The binder covers a patch of its target where helices, strands and loops meet: greasy side chains sit in the middle, with glutamates and other polar groups around them. The target is the AraC effector-binding domain-containing protein from Staphylococcus, and the binder is a 91-residue minibinder. Every structure and binding outcome described here was computed, and none was measured.

Target sequence: MEYEIKHLDTTQVIGILSKYATMQDAQQGLPQAWSNFNASDKPETLKAISNDKLQGFLGIVIPTENGMNYLIAVTSDKKSAAGLYPYTLPEGNYIVADAIGPLPYTLQKTTERLYNPDVLSDLGYQYRNAPGIELYPHGNTDADDYVAQVWVPIEN

Starting binder sequence: SRVDKKLTGVQFFADEDDPNILYALLRDEDGDEYLAVFVDDGTTIYIYLYDAETGEQLDVSKSVANFLQFLAFQLFRHNPNIKLVVVQKDQ

The predicted pose of the binder on its target:
């Protein structure tokens, strides 16, 4: 598995927010959030307003005081729209890896591997307390060769 | 006392002998260092916080406990049924 270091400038996103009161609620709720999103008109709505700074849908993992928020978003110049939640991703560095194959298992294992001490400490990086990013390029998400990305926030 | 600070730096370390134990060295915004210990018993991840300098176990606020659980959530996403328990001292 290959890794890449990317810098992301401050980036505006907009999307569908799910709020989870506990981490267990989030563990169980994330698949349903994607299922609801994909069954609605929201994918077309978001595609129409994307500025493609990052190309695809983003899954943004935002820890809160008591739980976690999850935002299914696109990068966009829109600062508001009915029924959509705007959010500003802070500037910072990420370690990025491709997750190739069947989701969600491959994405979960890629996330686990990037947080693993062997990857971060061998490379001289530390986890940065900031939102995590999952990047889902547009295309057939059922394909065996589909490639998503995991973006883990890091600092030196 | 109860730790109620934003943790900013996180570096993970595996235990040399026990594959069920993972460590994280954490820092707060004042530069103080903490050691988090994640113990996987197969059904639950038990999470402890220690002062990195003294080795004493620390209690944590609800917000710090949630952050430690968030780290465990990301590390153990492959098992959505595993429990995440932050262990306070006997109070």
């Amino acid at each position: 598995m290959e890794y890449e270091i990317k810098h992301l400038d401050t980036t505006q996103v907009i999307g569908i927010l799910s709020k989870y009161a506990t981490m267990q609620d989030a563990q169980q709720g994330l698949p349903q959030a994607w299922s609801n999103f994909n069954a609605s008109d929201k994918p077309e709505t978001l595609k129409a307003i994307s500025n493609d700074k990052l190309q695809g849908f983003l899954g943004i993992v935002i820890p809160t005081e008591n739980g976690m928020n999850y935002l299914i978003a696109v990068t966009s110049d829109k600062k508001s729209a009915a029924g959509l939640y705007p959010y500003t991703l802070p500037e910072g560095n990420y370690i990025v890896a491709d997750a190739i194959g069947p989701l969600p298992y491959t994405l979960q294992k890629t996330t686990e591997r990037l947080y693993n001490p062997d990857v971060l400490s061998d490379l001289g990086y530390q986890y940065r307390n900031a939102p995590g990013i999952e990047l889902y390029p547009h295309g057939n998400t059922d394909a065996d060769d589909y490639v998503a990305q995991v973006w883990v926030p890091i600092e030196n | 006392s109860r730790v109620d600070k934003k943790l900013t730096g996180v570096q993970f370390f595996a235990d040399e002998d026990d594959p069920n134990i993972l460590y994280a060295l954490l820092r707060d915004e004042d530069g103080d260092e903490y050691l988090a210990v994640f113990v996987d018993d197969g059904t639950t991840i038990y999470i402890y916080l220690y002062d990195a300098e003294t080795g004493e176990q620390l209690d944590v606020s609800k917000s710090v406990a949630n952050f430690l659980q968030f780290l465990a959530f990301q590390l153990f996403r492959h098992n959505p049924n595993i429990k995440l328990v932050v262990v306070q001292k006997d109070q």

In the starting model, the binder's helix 1 did much of the work. Its F70 and F73 sat in a greasy pocket that included the target's M23 and M68, while its N66 hydrogen-bonded to the target backbone at T64 and G67. The binder's first strand ran beside the target's Y127, with F12 against the target's Y115 and P117. Just past the helix, the binder's R77 and H78 met the target's acidic E134 and E112.

## Candidate 1: R77K

This substitution fell in the loop after helix 1. The binder's R77 lay against the target's Q108 and T111 and formed a salt bridge with the target's E134. With lysine there, the candidate underperformed the starting design in silico, and the incumbent stayed. The model could not place the complex reliably, so no new contacts can be read. Lysine keeps the positive charge, which suggests that charge alone does not replace arginine here.

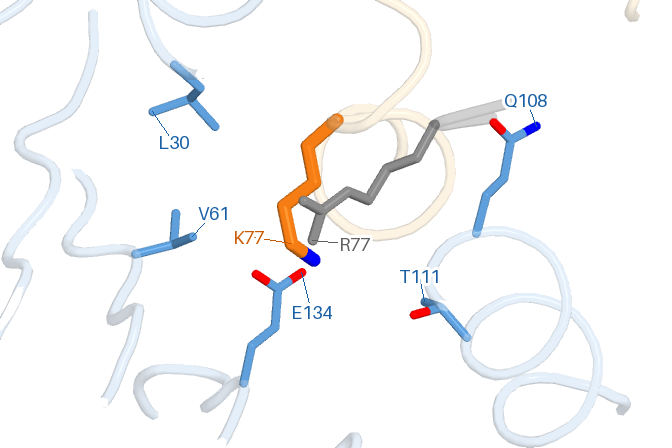
Close-up of R77K, with the old side chain in gray, the new one in orange and target residues, including Q108, T111 and E134, in blue. The close-ups each come from a single predicted structure, whose polar contacts are dashed; the text follows the consensus of the predictions, so the two can differ.

## Candidate 2: F13H, F73K

Two binder phenylalanines changed together. F13, on strand 1, only grazed the target's P117; F73, on helix 1, was buried against the target's M23, A26, Q27 and M68. The candidate underperformed the incumbent by a wide margin in silico and was dropped. Its pose was unreliable. A charged lysine probably suits that greasy pocket poorly, though the pair cannot be separated.

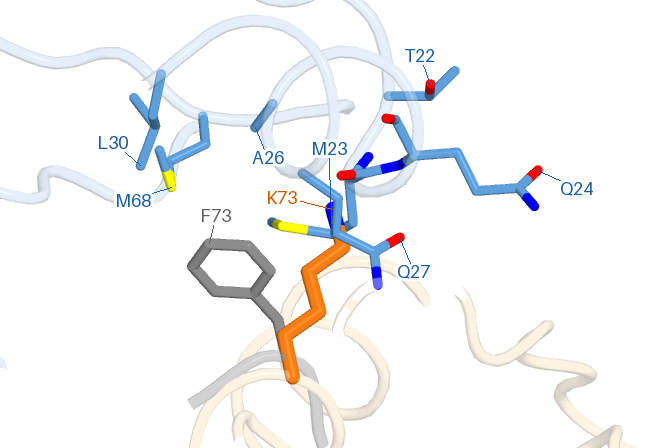
Close-up of F73K, laid onto the earlier design's pose, with target residues including M23, A26, Q27 and M68.

## Candidate 3: Q69W

The binder's Q69, on helix 1, made only slight contact with the target's M23. Replacing it with tryptophan gave a much lower predicted affinity, and the incumbent was kept. No dependable placement emerged to show where the new ring would go. Its bulk may simply be too much for this spot.

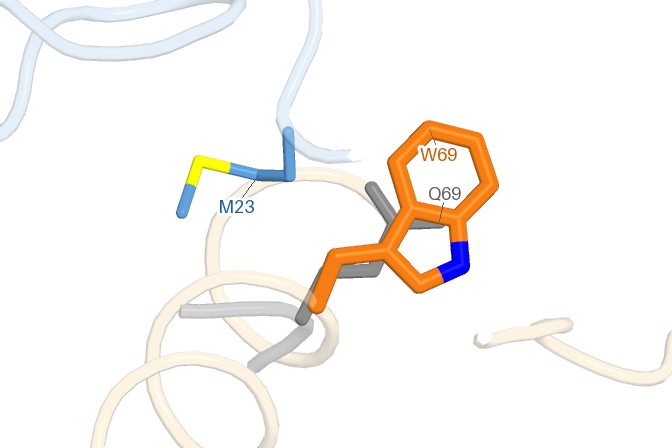
Close-up of Q69W beside the target's M23.

## Candidate 4: Q74D

Near the end of helix 1, the binder's Q74 hydrogen-bonded to the target's Y115 and lay against it. The aspartate version underperformed in silico, so Q74 stayed. Its contacts could not be modelled with confidence. Aspartate is shorter and negatively charged, either of which may have cost the link to Y115.

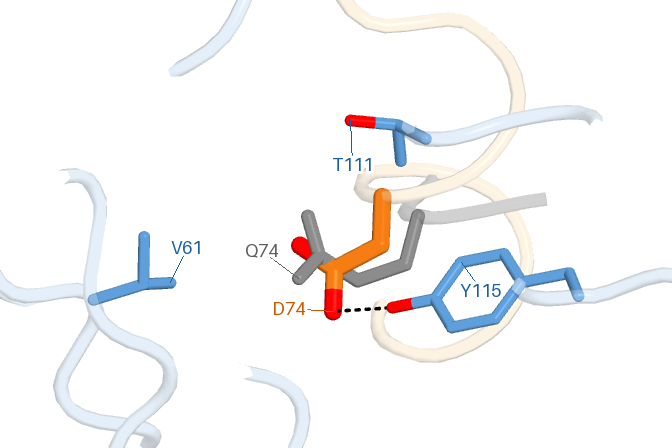
Close-up of Q74D, with the target's V61, T111 and Y115.

## Candidate 5: L84F

The binder's L84, on strand 5, just reached the target's M23. With phenylalanine in its place, the candidate outperformed the incumbent in silico, and L84F was carried forward. F84 settled firmly against M23, and the backbone of the binder's F76 gained a hydrogen bond to the target's Q27. The larger aromatic side chain probably covers more of the greasy methionine.

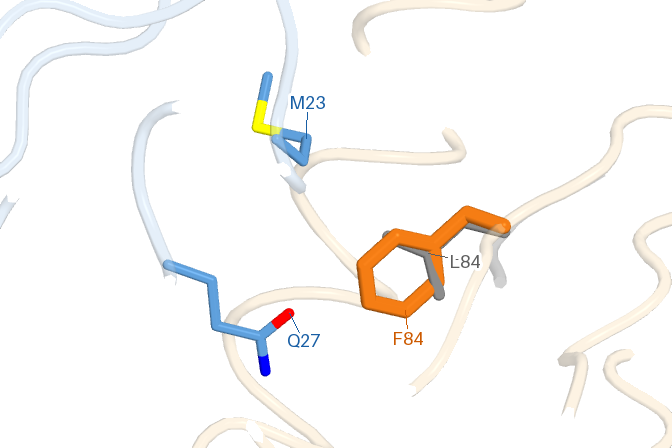
Close-up of L84F, with the target's M23 and Q27.

## Candidate 6: H78T

In the loop after helix 1, the binder's H78 contacted the target's E112 and hydrogen-bonded to it through both side chain and backbone. Predicted affinity was higher with threonine, which joined F84 in the new incumbent. T78 kept both hydrogen bonds and also touched the target's Y105, Q108 and K109. Nearby, the binder's Q74 gained contact with T111, while F76 lost its bond to Q27. A smaller polar side chain seems to fit more closely here.

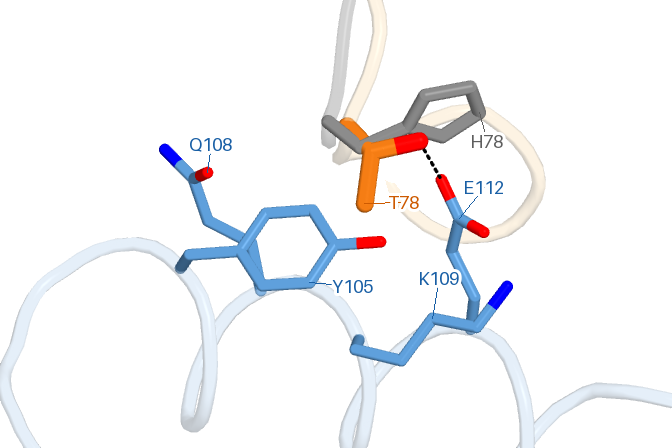
Close-up of H78T, with the target's Y105, Q108, K109 and E112.

## Candidate 7: F84L

This substitution put leucine back on strand 5, now with T78 present. The binder's F84 lay against the target's M23 and Q27. The leucine version underperformed in silico, and F84 was retained. L84 still met M23 but no longer Q27, and the backbone hydrogen bond from the binder's F12 to the target's S121 disappeared. The smaller side chain likely covers less of the target.

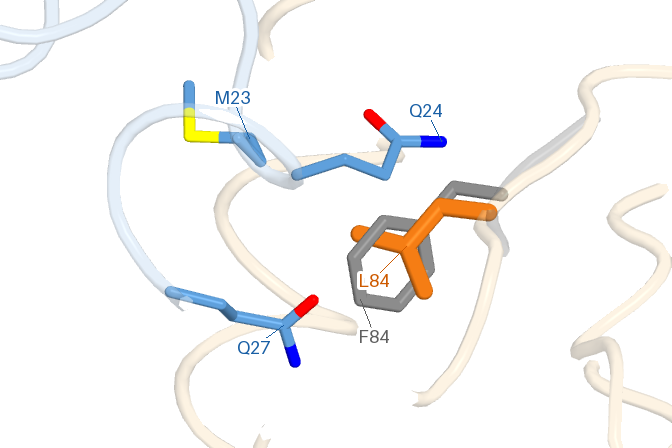
Close-up of F84L, with the target's M23, Q24 and Q27.

## Candidate 8: T78G, N79G

Two neighboring loop residues became glycine. The binder's T78 touched the target's Y105, Q108, K109 and E112, with two hydrogen bonds to E112; N79 made a backbone hydrogen bond to the target's Q27. Predicted affinity was far lower, and neither change was kept. Only faint contacts with Q27 and Q108 remained, and backbone bonds from the binder's L7 and F12 were lost as well. Glycine has no side chain with which to replace threonine's contacts, but the two changes cannot be weighed separately.

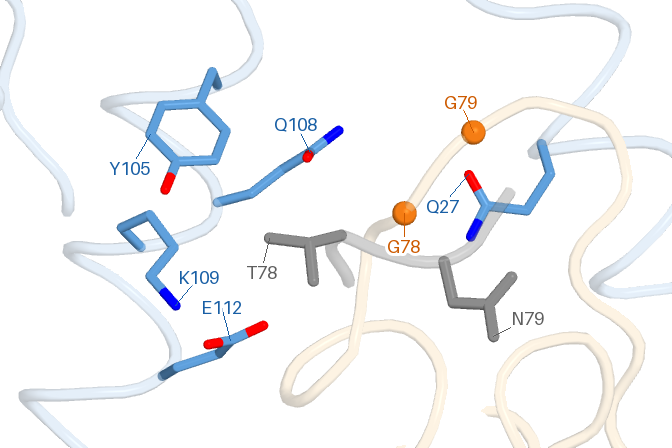
Close-up of T78G and N79G, with target residues including Q27, Q108 and E112.

## Candidate 9: L75Y, F76L

At the end of helix 1, the binder's L75 rested on the target's Y115, and F76, in the adjoining loop, lightly touched Q27 and E112. Changed together, they left the candidate far behind the incumbent in silico, and both were rejected. Y75 actually reached more of the target, adding N116 and P117. In exchange, the binder's R77 lost its contact with Q108 and its backbone bond to E112, and Q74 lost T111. The larger tyrosine may have disturbed these neighbors, but F76L could share the blame.

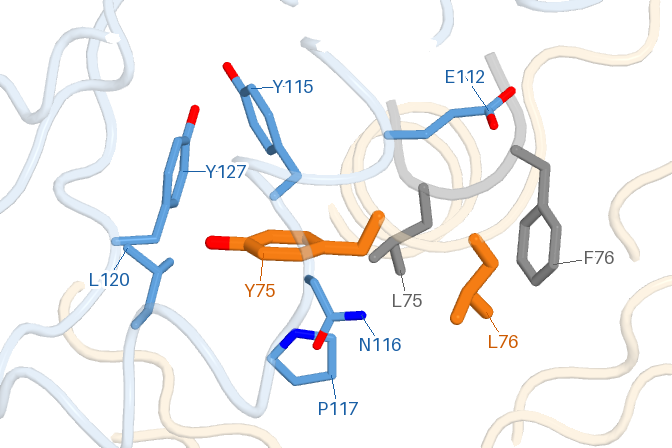
Close-up of L75Y and F76L, with target residues including E112, Y115, N116 and P117.

## Candidate 10: A14F

The binder's A14, on strand 1, made marginal contact with the target's P117. Phenylalanine there left predicted affinity essentially unchanged, so the incumbent stayed. F14 did lie against both N116 and P117. The extra contact brought no predicted gain, and the model does not show why.

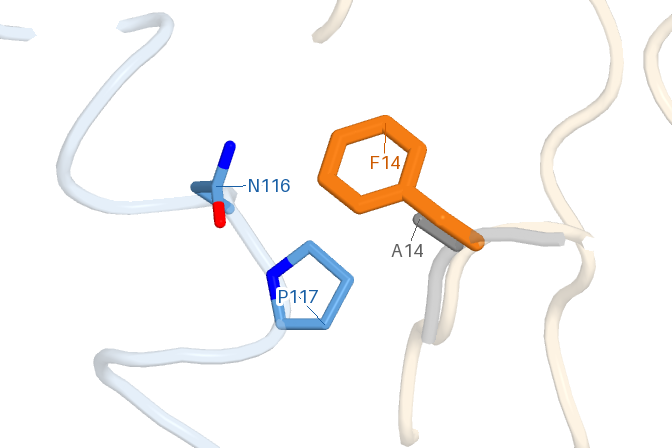
Close-up of A14F, with the target's N116 and P117.

## Candidate 11: K83L

On strand 5, the binder's K83 came only just within reach of the target's Q24. The leucine candidate underperformed badly in silico and was discarded. L83 touched Q24 just as lightly; the one listed loss was the contact between the binder's Q74 and the target's T111. That hardly accounts for so large a drop.

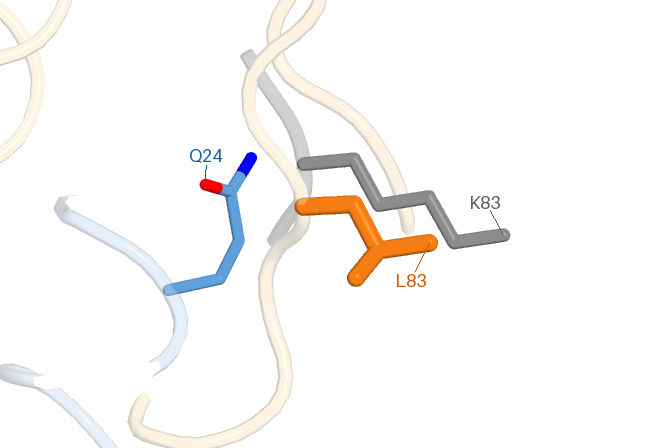
Close-up of K83L beside the target's Q24.

## Candidate 12: V10L

The binder's V10, on strand 1, had slight contact with the target's Q126. Leucine at this position brought a large fall in predicted affinity, and valine was kept. L10 pressed more fully on Q126, yet the binder's R27 lost its hydrogen bond to that same residue and K6 lost contact with N129. The bulkier side chain may have crowded out better interactions.

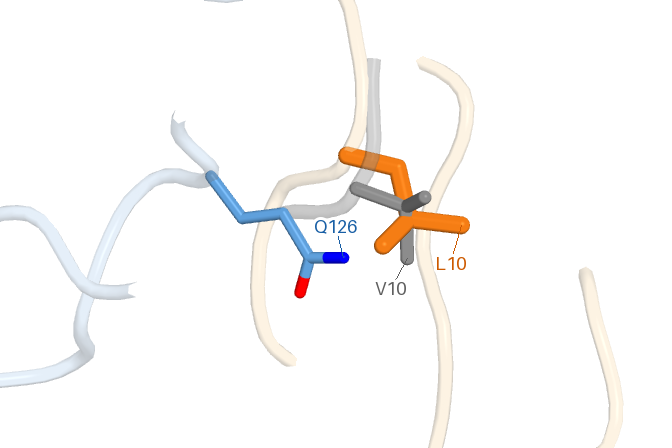
Close-up of V10L beside the target's Q126.

## Candidate 13: F73R, L75Q

Two greasy positions on helix 1 became polar together. The binder's F73 filled the pocket formed by the target's M23, A26, Q27 and M68, and L75 leaned on Y115. This candidate underperformed heavily in silico, leaving the incumbent in place. The complex had no trustworthy pose. Placing arginine's charge among greasy side chains is a likely problem, but L75Q was not tested alone.

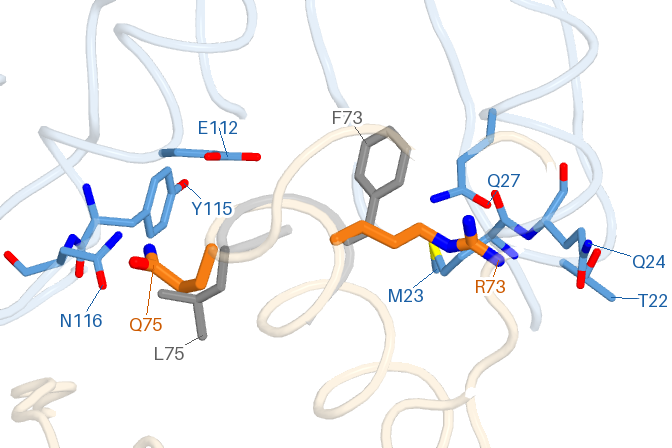
Close-up of F73R and L75Q, laid onto the earlier design's pose, with target residues including M23, Q27 and Y115.

## Candidate 14: V10S, F76D

The binder's V10 brushed the target's Q126, and F76 lightly met Q27 and E112. With serine and aspartate in their places, predicted affinity was much lower, and neither was adopted. There were gains: S10 paired through its backbone with the target's Y127, D76 made a backbone bond to Q27, and the binder's R27 formed a salt bridge with E155. However, D76 also brought a negative charge close to the target's E112, a plausible source of repulsion. The share due to each substitution is unknown.

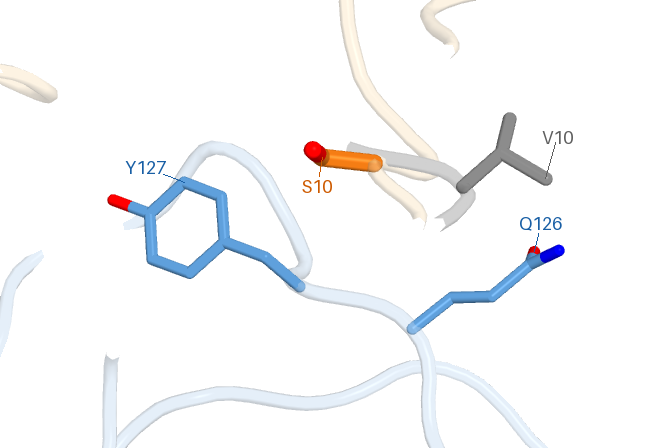
Close-up of V10S, with the target's Q126 and Y127.

## Candidate 15: S1M, L7I

Both changes lay near the binder's start. S1 had no lasting contact with the target, while the backbone of L7 hydrogen-bonded to N129. The candidate outperformed the incumbent in silico, and both substitutions were carried forward. I7 kept the bond to N129, and the binder's T8 added a backbone pairing with the same residue, though K6 lost its contact there. Firmer backbone pairing may explain the gain; this candidate alone cannot divide the credit.

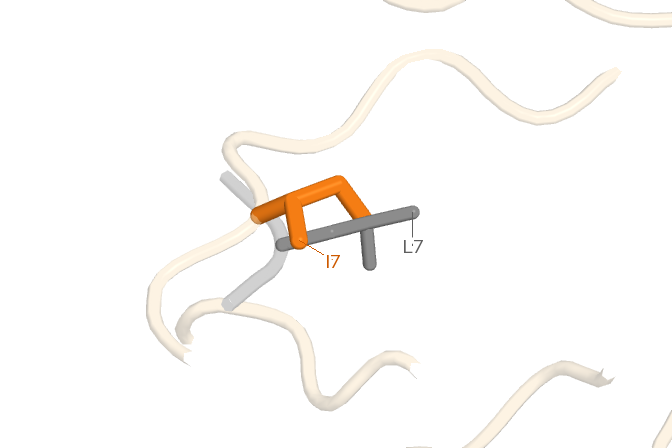
Close-up of L7I, with no target residue close enough to be drawn.

## Candidate 16: K89P

The binder's K89, in the loop near its far end, had no lasting contact with the target. Proline in its place performed on a par with the incumbent in silico, and K89 was kept. P89 made no lasting contact either, which fits the flat result.

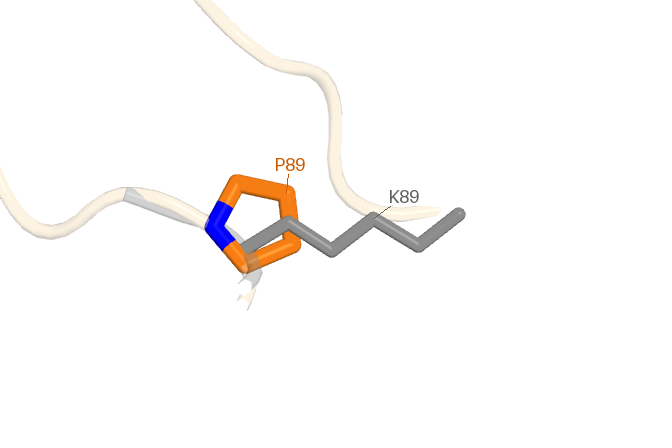
Close-up of K89P, with no target residue close enough to be drawn.

## Candidate 17: L75M

Here L75, the helix 1 residue resting on the target's Y115, changed alone. The methionine version matched the incumbent in predicted affinity and was not carried forward. M75 touched Y115 and E112 only lightly. The binder's F12 gained contact with L120 and Y127 but lost its backbone bond to S121. Both side chains are greasy and similar in size, which may be why little changed.

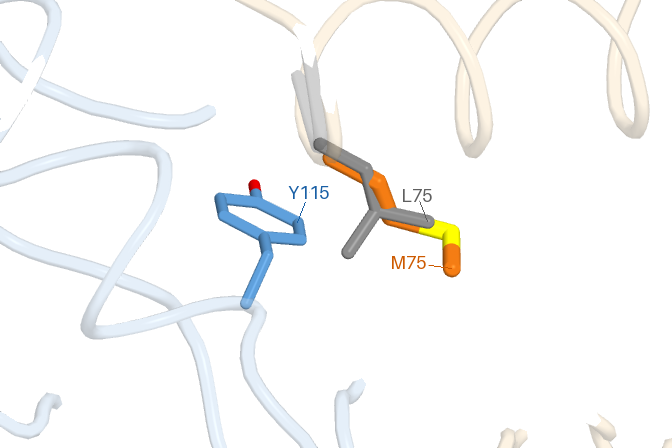
Close-up of L75M beside the target's Y115.

## Candidate 18: I7L

This substitution returned leucine to position 7 while M1 stayed. The backbone of the binder's I7 hydrogen-bonded to the target's N129. Predicted affinity dropped sharply, and isoleucine was retained. L7 merely skimmed N129, and backbone bonds from the binder's T8 to N129 and from F12 to S121 were gone. Since the two side chains match in size and polarity, the harm probably came through the lost backbone bonds.

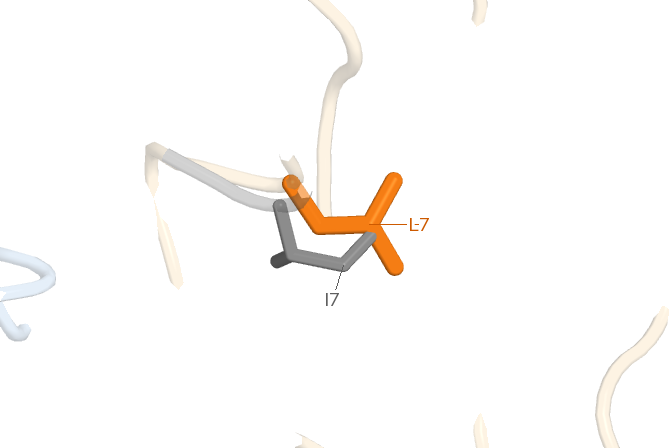
Close-up of I7L, with no target residue close enough to be drawn.

## The final design

The best design overall was the one carrying L84F, H78T, S1M and L7I. It outperformed the starting design by a wide margin in silico, with a confidently modelled interface.

Final binder sequence: MRVDKKITGVQFFADEDDPNILYALLRDEDGDEYLAVFVDDGTTIYIYLYDAETGEQLDVSKSVANFLQFLAFQLFRTNPNIKFVVVQKDQ

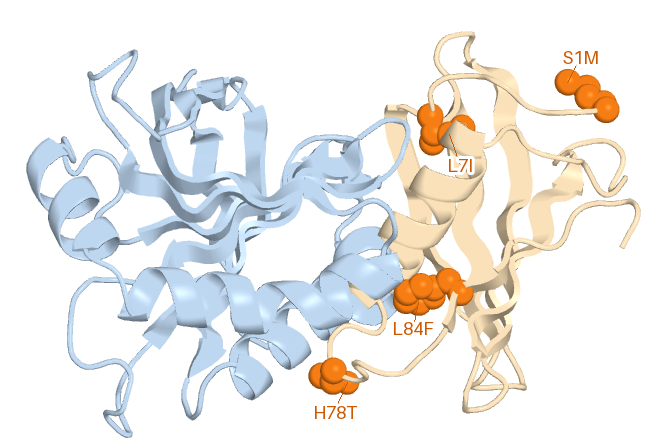
The whole final complex, with the target in pale blue, the binder in pale orange and the side chains that differ from the start as orange spheres.

## What this target wants from a binder

The predictions favor a greasy, aromatic core. F70 and F73 on the binder's helix 1 fill the pocket around the target's M23 and M68, and F84 extends that cover to Q27. Phenylalanine beat leucine at position 84 in both directions. Both candidates with a positive charge at position 73 did badly, though each carried a second change.

Around that core, the predictions favor exact polar partners: Q74 for the target's Y115, R77 for E134, and a small polar threonine at 78 for E112. Lysine at 77 and aspartate at 74 both fell short. Added negative charge near E112 looks risky, although it was tried only alongside another substitution.

Along the binder's first strand, backbone pairing with N129, Y127 and S121 deserves protection. Isoleucine is favored over leucine at position 7, and valine over leucine at 10; the contribution of M1 was never isolated.

Position 75 tolerates leucine or methionine, while 14 and 89 seem indifferent to the changes tried. Added bulk is no safe bet: it helped at 84, did nothing at 14, and was costly at 69 and 10. K83 is best left alone, even though its contacts do not explain why.